Mutations at the interface of a minibinder and an ester cyclase

The target is an ester cyclase from Pseudomonadota.

Target sequence: MSVNLSEIYRNYIACLNRQDWPNLGRFVDEDVHYNGAYVGLSGYRNMLAGDFLAIPDLRFDISLLICQPPHVASRLQFDCTPKGMLFGMPVNGRRVQFSENVFYEFRDARIRSVWSIIDKAAIAAQL

Starting minibinder sequence: SLYEKLVSKYLKEMPKPKTKLQKIAEELFLKEVKEIKEEGLPDEEMEEKLQQLAIQFMQFLRN

Co-folded model of the target and the binder:
């Protein structure tokens, strides 16, 4: 019996968009890895919270979703206004649109590993 | 068409996926190239978007 990862993932994204950090552990494993490096739930939460501080209008929008347990592949679309630097680029209050292609491995219905690819060329072209 | 030529080129250049994760990544790539075609962009803009997308996925598939 497969787990409904599509619904779990959509609830995870909704949790991010609400900035519901106390409940992040419902969706993210305590030992989560990001781009091959251990960050843990605490580190992952701090990274995301920092993103919302740097980008107050940040919103995660799922534009494509593929779920094949234990994996999810997602394209996330962003339309936001970073206050300063974003991925080493001086966006400095410009409104930018870009995408992220992100791949997940789940364990026990929680995210164990995340691999993220940002379309940095799209951001650079808007500066 | 330029679209078909570029997609065929990039699929040939990409490593063949071996793991379940790599296979789902290739599936996402294919959905994204289809969306780029449907945008109806001028050829130069379409080519640039396809190239950047292919670079991103080649980097991921090589891990």
């Amino acid at each position: 019996m497969s787990v409904n990862l599509s619904e779990i993932y959509r609830n995870y994204i909704a949790c991010l968009n609400r900035q519901d950090w106390p409940n992040l552990g419902r969706f993210v494993d305590e030992d989560v890895h990001y781009n091959g490096a251990y960050v843990g739930l605490s580190g992952y939460r701090n990274m995301l919270a920092g993103d919302f501080l740097a980008i107050p209008d940040l919103r995660f929008d799922i534009s494509l979703l593929i779920c094949q347990p234990p994996h999810v592949a997602s394209r996330l679309q962003f339309d936001c206004t970073p206050k300063g630097m974003l991925f080493g680029m001086p966006v400095n209050g410009r409104r930018v649109q870009f995408s992220e292609n992100v791949f997940y491995e789940f364990r026990d219905a929680r995210i164990r590993s995340v691999w993220s690819i940002i379309d940095k060329a799209a951001i650079a072209a808007q500066l | 068409s330029l679209y078909e030529k570029l997609v065929s080129k990039y699929l040939k250049e990409m490593p063949k996926p071996k793991t379940k994760l790599q296979k789902i990544a290739e599936e996402l790539f294919l959905k994204e190239v289809k969306e780029i075609k449907e945008e109806g962009l001028p050829d130069e803009e379409m080519e640039e978007k396809l190239q950047q997308l292919a670079i991103q996925f080649m980097q991921f598939l090589r891990n």

All structures and binding outcomes here are computed predictions, and none has been measured experimentally.

The first variant puts lysine in place of the binder's Leu21, Glu27 and Glu32, all in its second helix. It underperforms the starting design by a wide margin in silico, so that design remains the incumbent, the best so far. In the incumbent, Leu21 rests against the target's His71 and Trp115, Glu27 hydrogen-bonds to target Gln68, and Glu32 forms a salt bridge with target Arg75. The variant cannot be placed reliably on the target. Plausibly, lysine suits neither the aromatic patch nor the positively charged arginine.

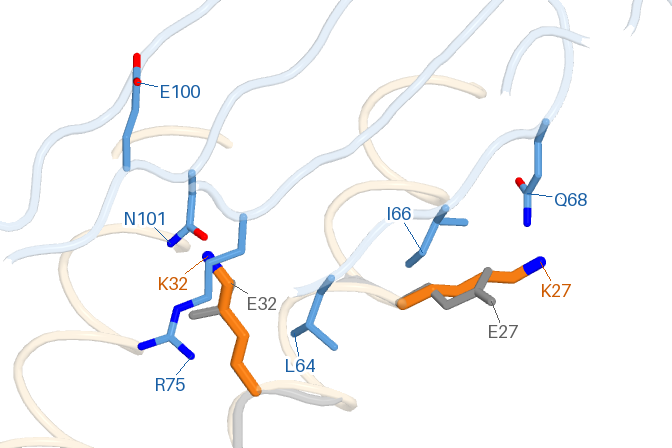
Lysine in place of binder Glu32 and Glu27, laid onto the earlier design's pose near target Ile66, Gln68 and Arg75, with old side chains gray, new ones orange and target residues blue. Each close-up shows one of several predicted models, with close polar atoms joined by dashes; a bond that most other predictions lack is treated as absent in the text.

Asparagine in place of Phe57 and valine in place of Phe60, in the binder's third helix, are predicted to destabilize the complex severely, and neither is kept. Both original rings touch the target's Phe103, with the first also reaching its Asn101 and the second its Trp115 and Ile117. No dependable bound structure emerges, perhaps because the smaller side chains cannot cover this largely nonpolar surface.

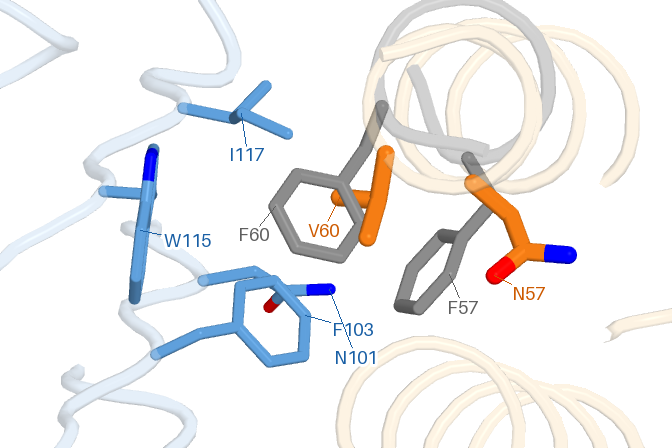
Valine in place of binder Phe60 and asparagine in place of Phe57, with target Asn101, Phe103, Trp115 and Ile117.

The next binder variant has leucine in place of Glu27, tryptophan in place of Gln52 and leucine in place of Phe60. Predicted affinity decreases sharply, and the incumbent stays. The mutations remove the hydrogen-bonding partner of target Gln68, add bulk beside target Ala121 and take a ring away from target Phe103 and Trp115. With the binding geometry unresolved, their effects cannot be separated.

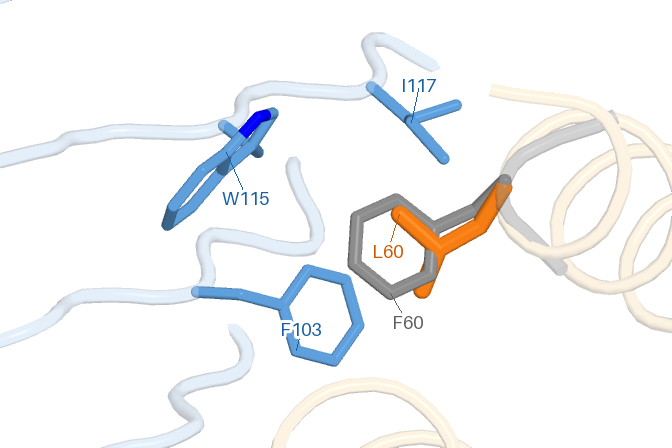
Leucine in place of binder Phe60, with target Phe103, Trp115 and Ile117.

With leucine in place of Ile24 and phenylalanine in place of Leu28, the binder outperforms the incumbent in silico, and both mutations are carried forward. Leu24 meets the same target residues as the isoleucine: Ile66, Gln68, His71, Val72 and Ala73. Phe28 retains the leucine's contacts with target Leu64, Ile66, Ala73, Asn101 and Phe103, and extends to target Ser74 and Arg75, while binder Glu32 and Glu35 lose some packing. The broad ring may cover the target's strands more fully, although the gain belongs to the pair of mutations.

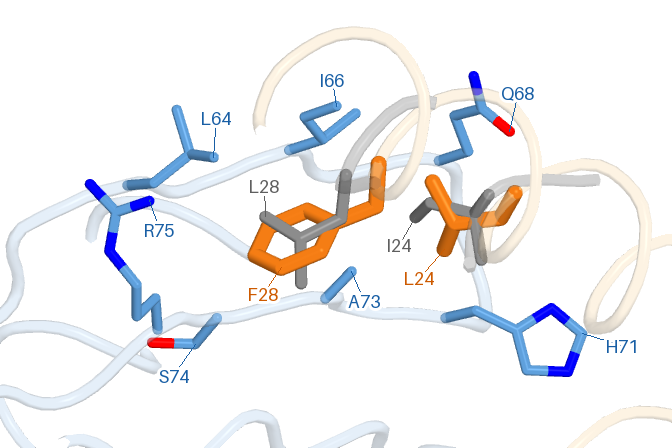
Phenylalanine in place of binder Leu28 and leucine in place of Ile24, with target Leu64, Ile66, His71, Ser74 and Arg75.

Tyrosine in place of binder Leu21, phenylalanine in place of Ala25 and glutamine in place of Glu32 greatly decrease predicted affinity and are discarded. In the incumbent, the methyl group of Ala25 already touches target Phe103, so a ring there may not fit. The variant also alters the leucine next to target His71 and Trp115 and removes the charge paired with target Arg75. It yields no trustworthy complex, so crowding remains an inference.

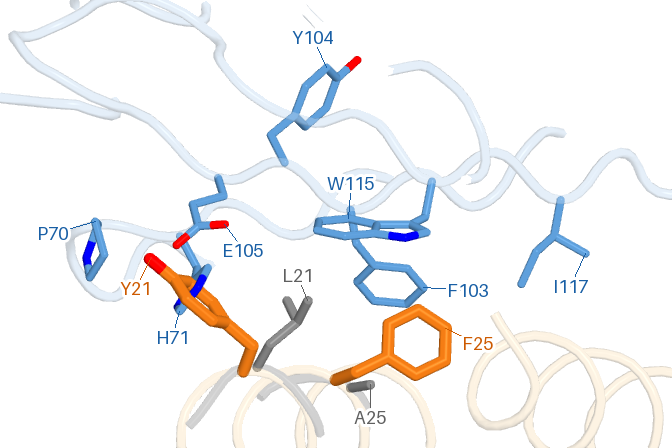
Tyrosine in place of binder Leu21 and phenylalanine in place of Ala25, laid onto the earlier design's pose near target His71, Phe103 and Trp115.

Lysine in place of binder Glu27 and alanine in place of Lys31 leave predicted affinity about the same, and the incumbent is retained. Lys27 still lies against target Ile66 but lacks the hydrogen bond to target Gln68. Ala31 only grazes target Leu64 and Ile66, where the lysine packs, and binder Gln52 loses its contact with target Ala121. These interactions appear to contribute little.

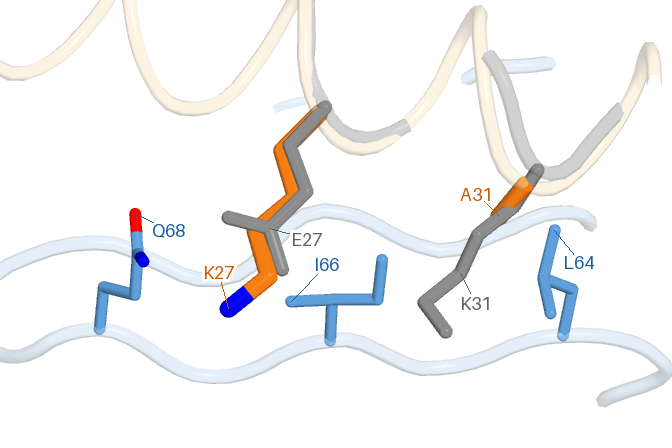
Lysine in place of binder Glu27 and alanine in place of Lys31, with target Leu64, Ile66 and Gln68.

A binder with phenylalanine in place of Leu21 and aspartate in place of Glu27 underperforms heavily in silico and is set aside. Its position on the target is uncertain. Because the hydrogen bond from binder Glu27 seems dispensable, suspicion falls on Phe21, whose rigid ring may fit against target His71 and Trp115 less readily than leucine. Aspartate, a poor helix former, could also contribute.

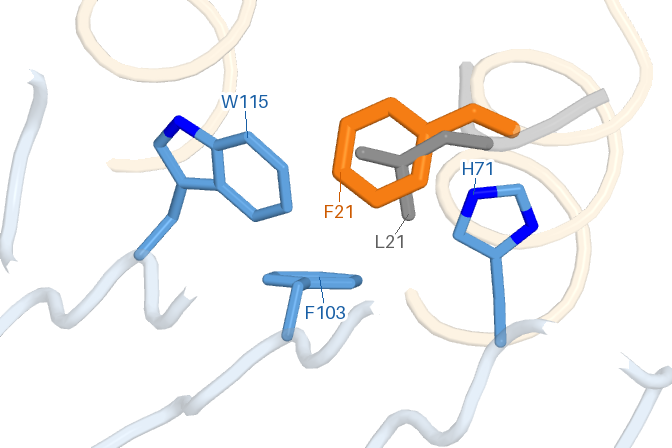
Phenylalanine in place of binder Leu21, with target His71, Phe103 and Trp115.

Leucine in place of binder Ala25, tryptophan in place of Phe28 and tyrosine in place of Glu35 are predicted to destabilize the complex greatly, and the incumbent stands. Ala25 and Phe28 both adjoin target Phe103, and enlarging them together may hold the helix off the target's strands. Tyrosine also cannot reproduce the salt bridge that the incumbent's Glu35 makes with target Arg75. There is no reliable structure to confirm either explanation.

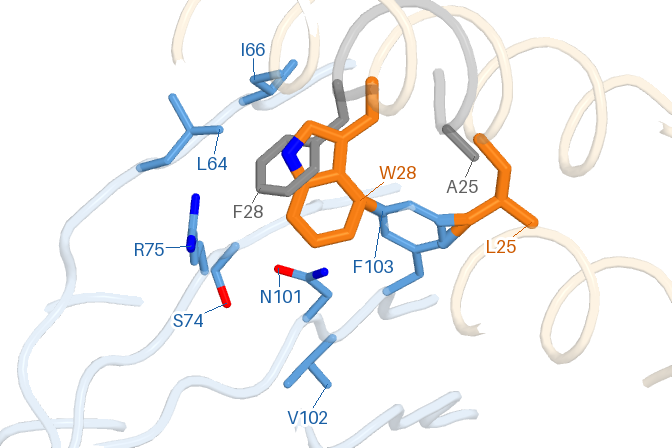
Tryptophan in place of binder Phe28 and leucine in place of Ala25, with target Leu64, Ile66, Arg75 and Phe103.

The next binder variant carries valine in place of Glu32, glutamine in place of Glu35 and lysine in place of Glu47. The combination is predicted to stabilize the complex, and this variant becomes the incumbent. The salt bridges to target Arg75 disappear, as does the hydrogen bond from binder Glu32 to target Asn101. Instead, Val32 packs against target Leu64 and Arg75, while Gln35 touches target Leu64 and hydrogen-bonds to the target's Arg75 and to both the backbone and side chain of its Ser63. An amide can donate as well as accept hydrogen bonds, which may suit this site.

Elsewhere, binder Leu21 and Phe57 gain packing against target Phe103, while binder Leu24 and Lys31 lose touch with target Val72 and Leu64, respectively. The new Lys47 has no persistent contact with the target, but no mutation can be credited alone.

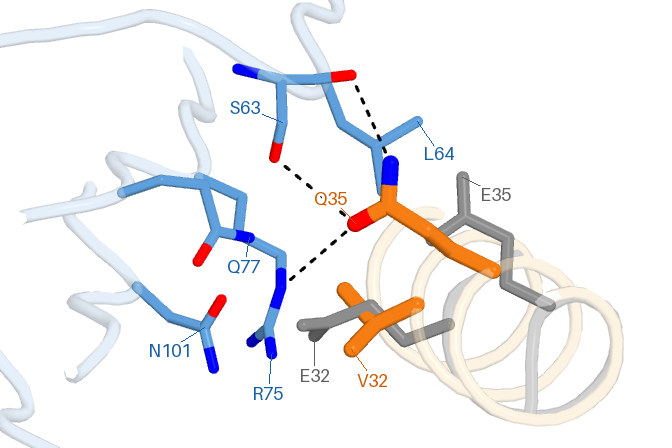
Glutamine in place of binder Glu35 and valine in place of Glu32, with target Ser63, Leu64 and Arg75.

With leucine in place of binder Phe28, glutamate in place of Gln35 and isoleucine in place of Phe60, predicted affinity decreases, and the mutations are dropped. Leu28 falls short of target Ser74 and Arg75, and Glu35 still touches target Leu64 but lacks the glutamine's hydrogen bonds. These losses may explain the decline. Ile60 keeps the same target neighbours as the phenylalanine, though it need not pack as well.

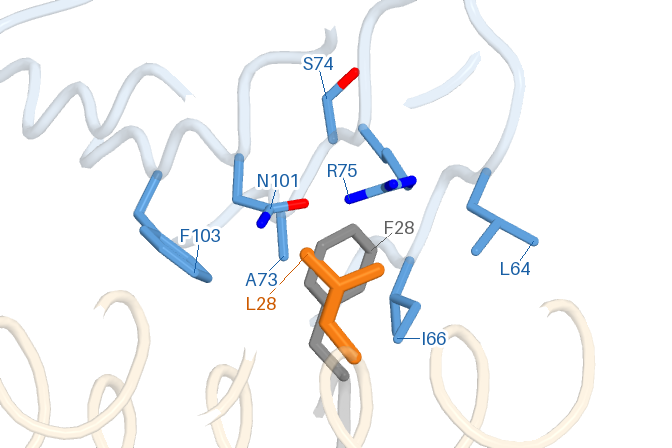
Leucine in place of binder Phe28, with target Leu64, Ile66, Ser74, Arg75 and Phe103.

Phenylalanine in place of binder Glu27, lysine in place of Leu53 and glutamate in place of Phe57 give a variant that underperforms drastically in silico and is not kept. In the incumbent, Glu27 meets target Ile66 and Gln68, Leu53 brushes target Arg75 and Asn101, and Phe57 covers target Asn101 and Phe103. No convincing binding mode is found, possibly because the variant brings a positive charge near the arginine and a negative one against an aromatic ring.

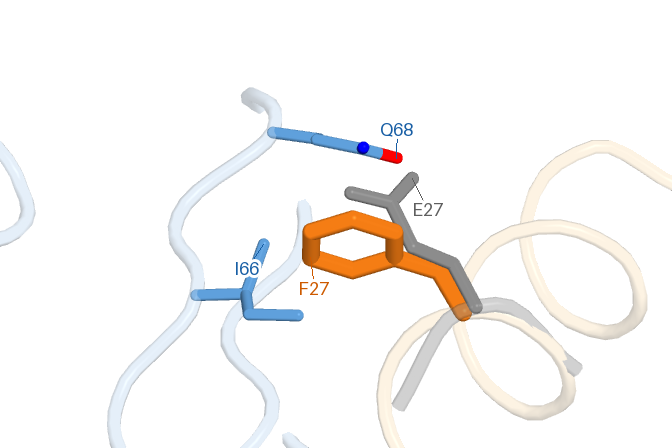
Phenylalanine in place of binder Glu27, laid onto the earlier design's pose near target Ile66 and Gln68.

Glutamate in place of both Lys31 and Gln35 of the binder, with aspartate in place of Leu41, is predicted to destabilize the complex, so the incumbent remains. Glu31 keeps the contact with target Ile66 and adds target Leu64. Glu35 forms a salt bridge with target Arg75 and hydrogen bonds to target Ser63 and Gln77, but loses the bond to the serine's backbone. The contacts do not clearly explain the result. The backbone bond may matter, or the mutation at loop position 41, which has no lasting target contact, may disturb the binder itself.

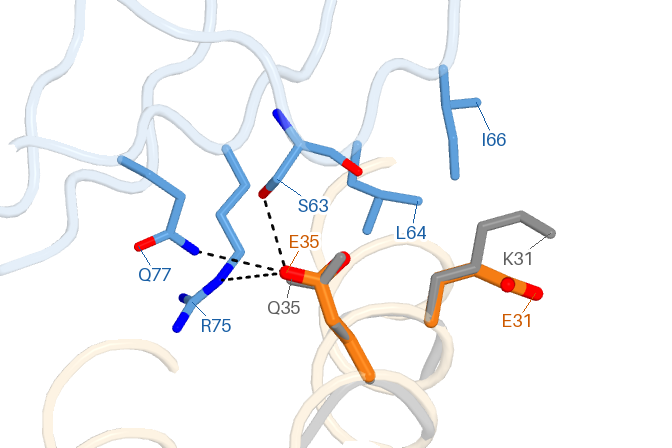
Glutamate in place of binder Gln35 and Lys31, with target Ser63, Leu64, Ile66, Arg75 and Gln77.

A binder with phenylalanine in place of Met46 and asparagine in place of Gln52 roughly matches the incumbent in silico and does not replace it. Neither side chain at position 46 consistently engages the target. The shorter Asn52 only skims target Ala121, suggesting that the glutamine's packing there matters little.

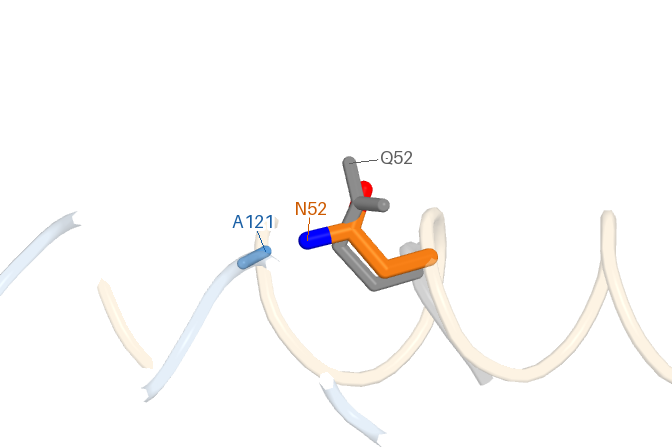
Asparagine in place of binder Gln52, with target Ala121.

Next come tyrosine in place of binder Leu21, isoleucine in place of Ala25 and leucine in place of Gln52. Predicted affinity decreases steeply, and none is adopted. The incumbent's Leu21 sits among target His71, Phe103 and Trp115, with its Ala25 against the same phenylalanine. The variant's placement is unreliable, but crowding in this cluster seems a likelier cause than the change beside target Ala121.

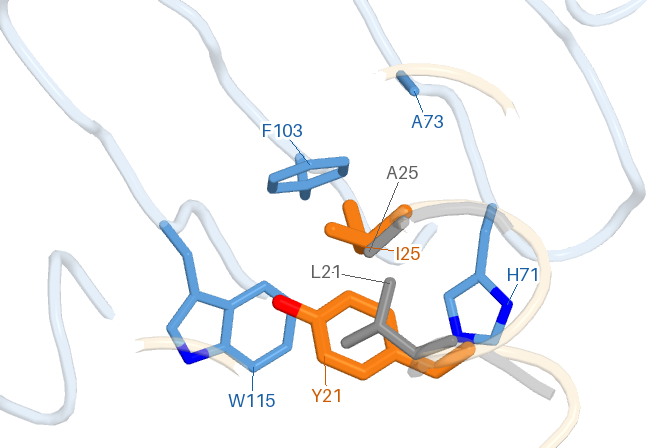
Tyrosine in place of binder Leu21 and isoleucine in place of Ala25, laid onto the earlier design's pose near target His71, Phe103 and Trp115.

Alanine in place of binder Lys31 and asparagine in place of Gln52 have little effect on the predicted stability of the complex, and the incumbent stays. The shortened side chains largely withdraw from target Ile66 and Ala121, respectively, while binder Gln56 gains a hydrogen bond to target Asn101. The weakened contacts again look dispensable, although the new bond could offset a small cost.

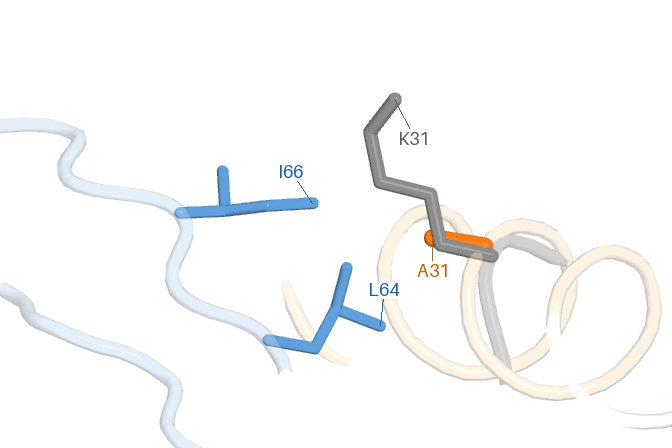
Alanine in place of binder Lys31, with target Leu64 and Ile66.

With glutamate in place of Leu21, leucine in place of Ala25 and tyrosine in place of Gln52, the binder underperforms severely in silico, and the mutations are rejected. No well-defined complex is predicted. Judging from the incumbent, the variant would bury a charge near target His71 and Trp115 and crowd target Phe103, while also adding a ring beside target Ala121.

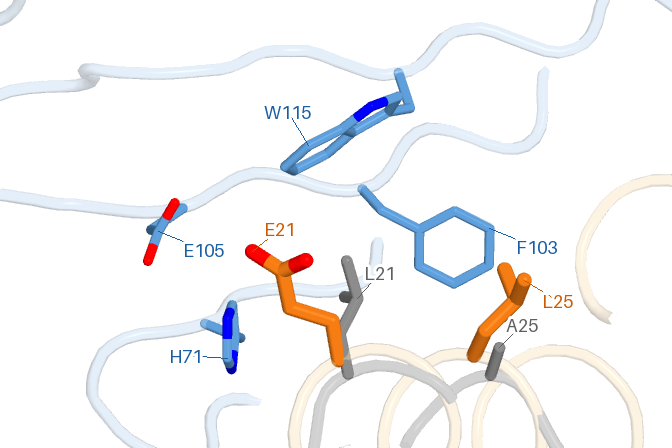
Glutamate in place of binder Leu21 and leucine in place of Ala25, laid onto the earlier design's pose near target His71, Phe103, Glu105 and Trp115.

Lysine in place of binder Glu27 and asparagine in place of Gln52 leave predicted affinity essentially unchanged, and the incumbent holds. As before, Lys27 keeps the packing against target Ile66 without the hydrogen bond to target Gln68. Asn52 makes only glancing contact with target Asp119 and Ala121, so both positions appear to allow some variation.

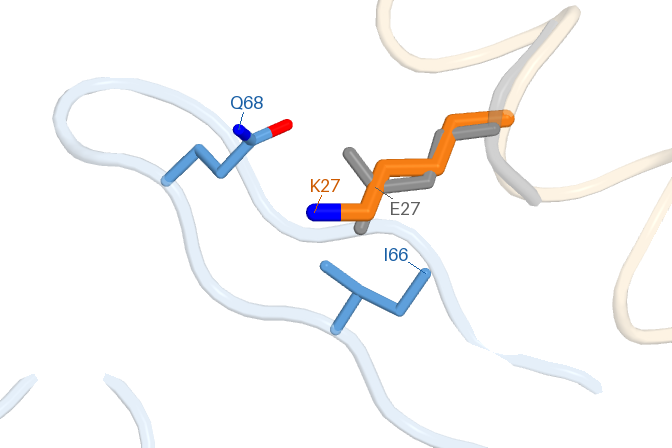
Lysine in place of binder Glu27, with target Ile66 and Gln68.

The best design overall has leucine in place of Ile24, phenylalanine in place of Leu28, valine in place of Glu32, glutamine in place of Glu35 and lysine in place of Glu47. It far outperforms the starting design in silico, and its interface is predicted with confidence.

Final minibinder sequence: SLYEKLVSKYLKEMPKPKTKLQKLAEEFFLKVVKQIKEEGLPDEEMKEKLQQLAIQFMQFLRN

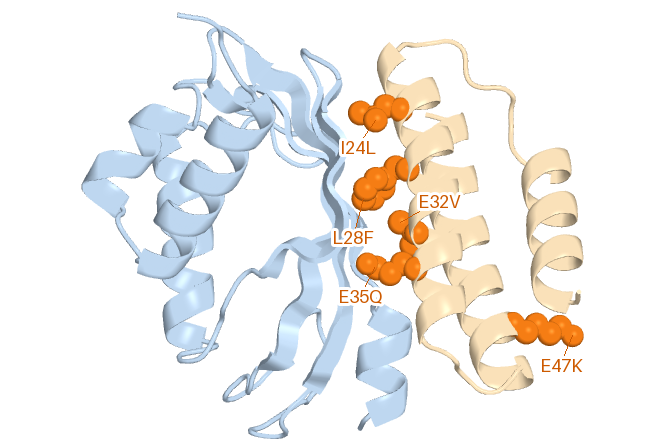
The whole final complex, with the target pale blue, the binder pale orange and the side chains that differ from the start as orange spheres.

The predictions favor a binder that lays a closely fitted, mostly nonpolar face across the target's strands. On the binder's second helix, that means Leu21 against target His71, Phe103 and Trp115, a small Ala25 against target Phe103, Leu24 over target Ile66 and Ala73, and an aromatic Phe28 reaching to target Ser74 and Arg75. Near the target's Ser63, Leu64 and Arg75, they favor nonpolar Val32 and the neutral amide of Gln35 over glutamates. On the third helix, they favor keeping aromatic Phe57 and Phe60 over the patch formed by target Phe103, Trp115 and Ile117.

Binder positions 27, 31 and 52 tolerate lysine, alanine and asparagine, respectively, with little predicted change. The changes to avoid, according to the predictions, are a ring or a charge at binder position 21, added bulk at 25, lysine at 32, glutamate at 35 and loss of the rings at 57 and 60. Each of these preferences is inferred from mutations made in combination.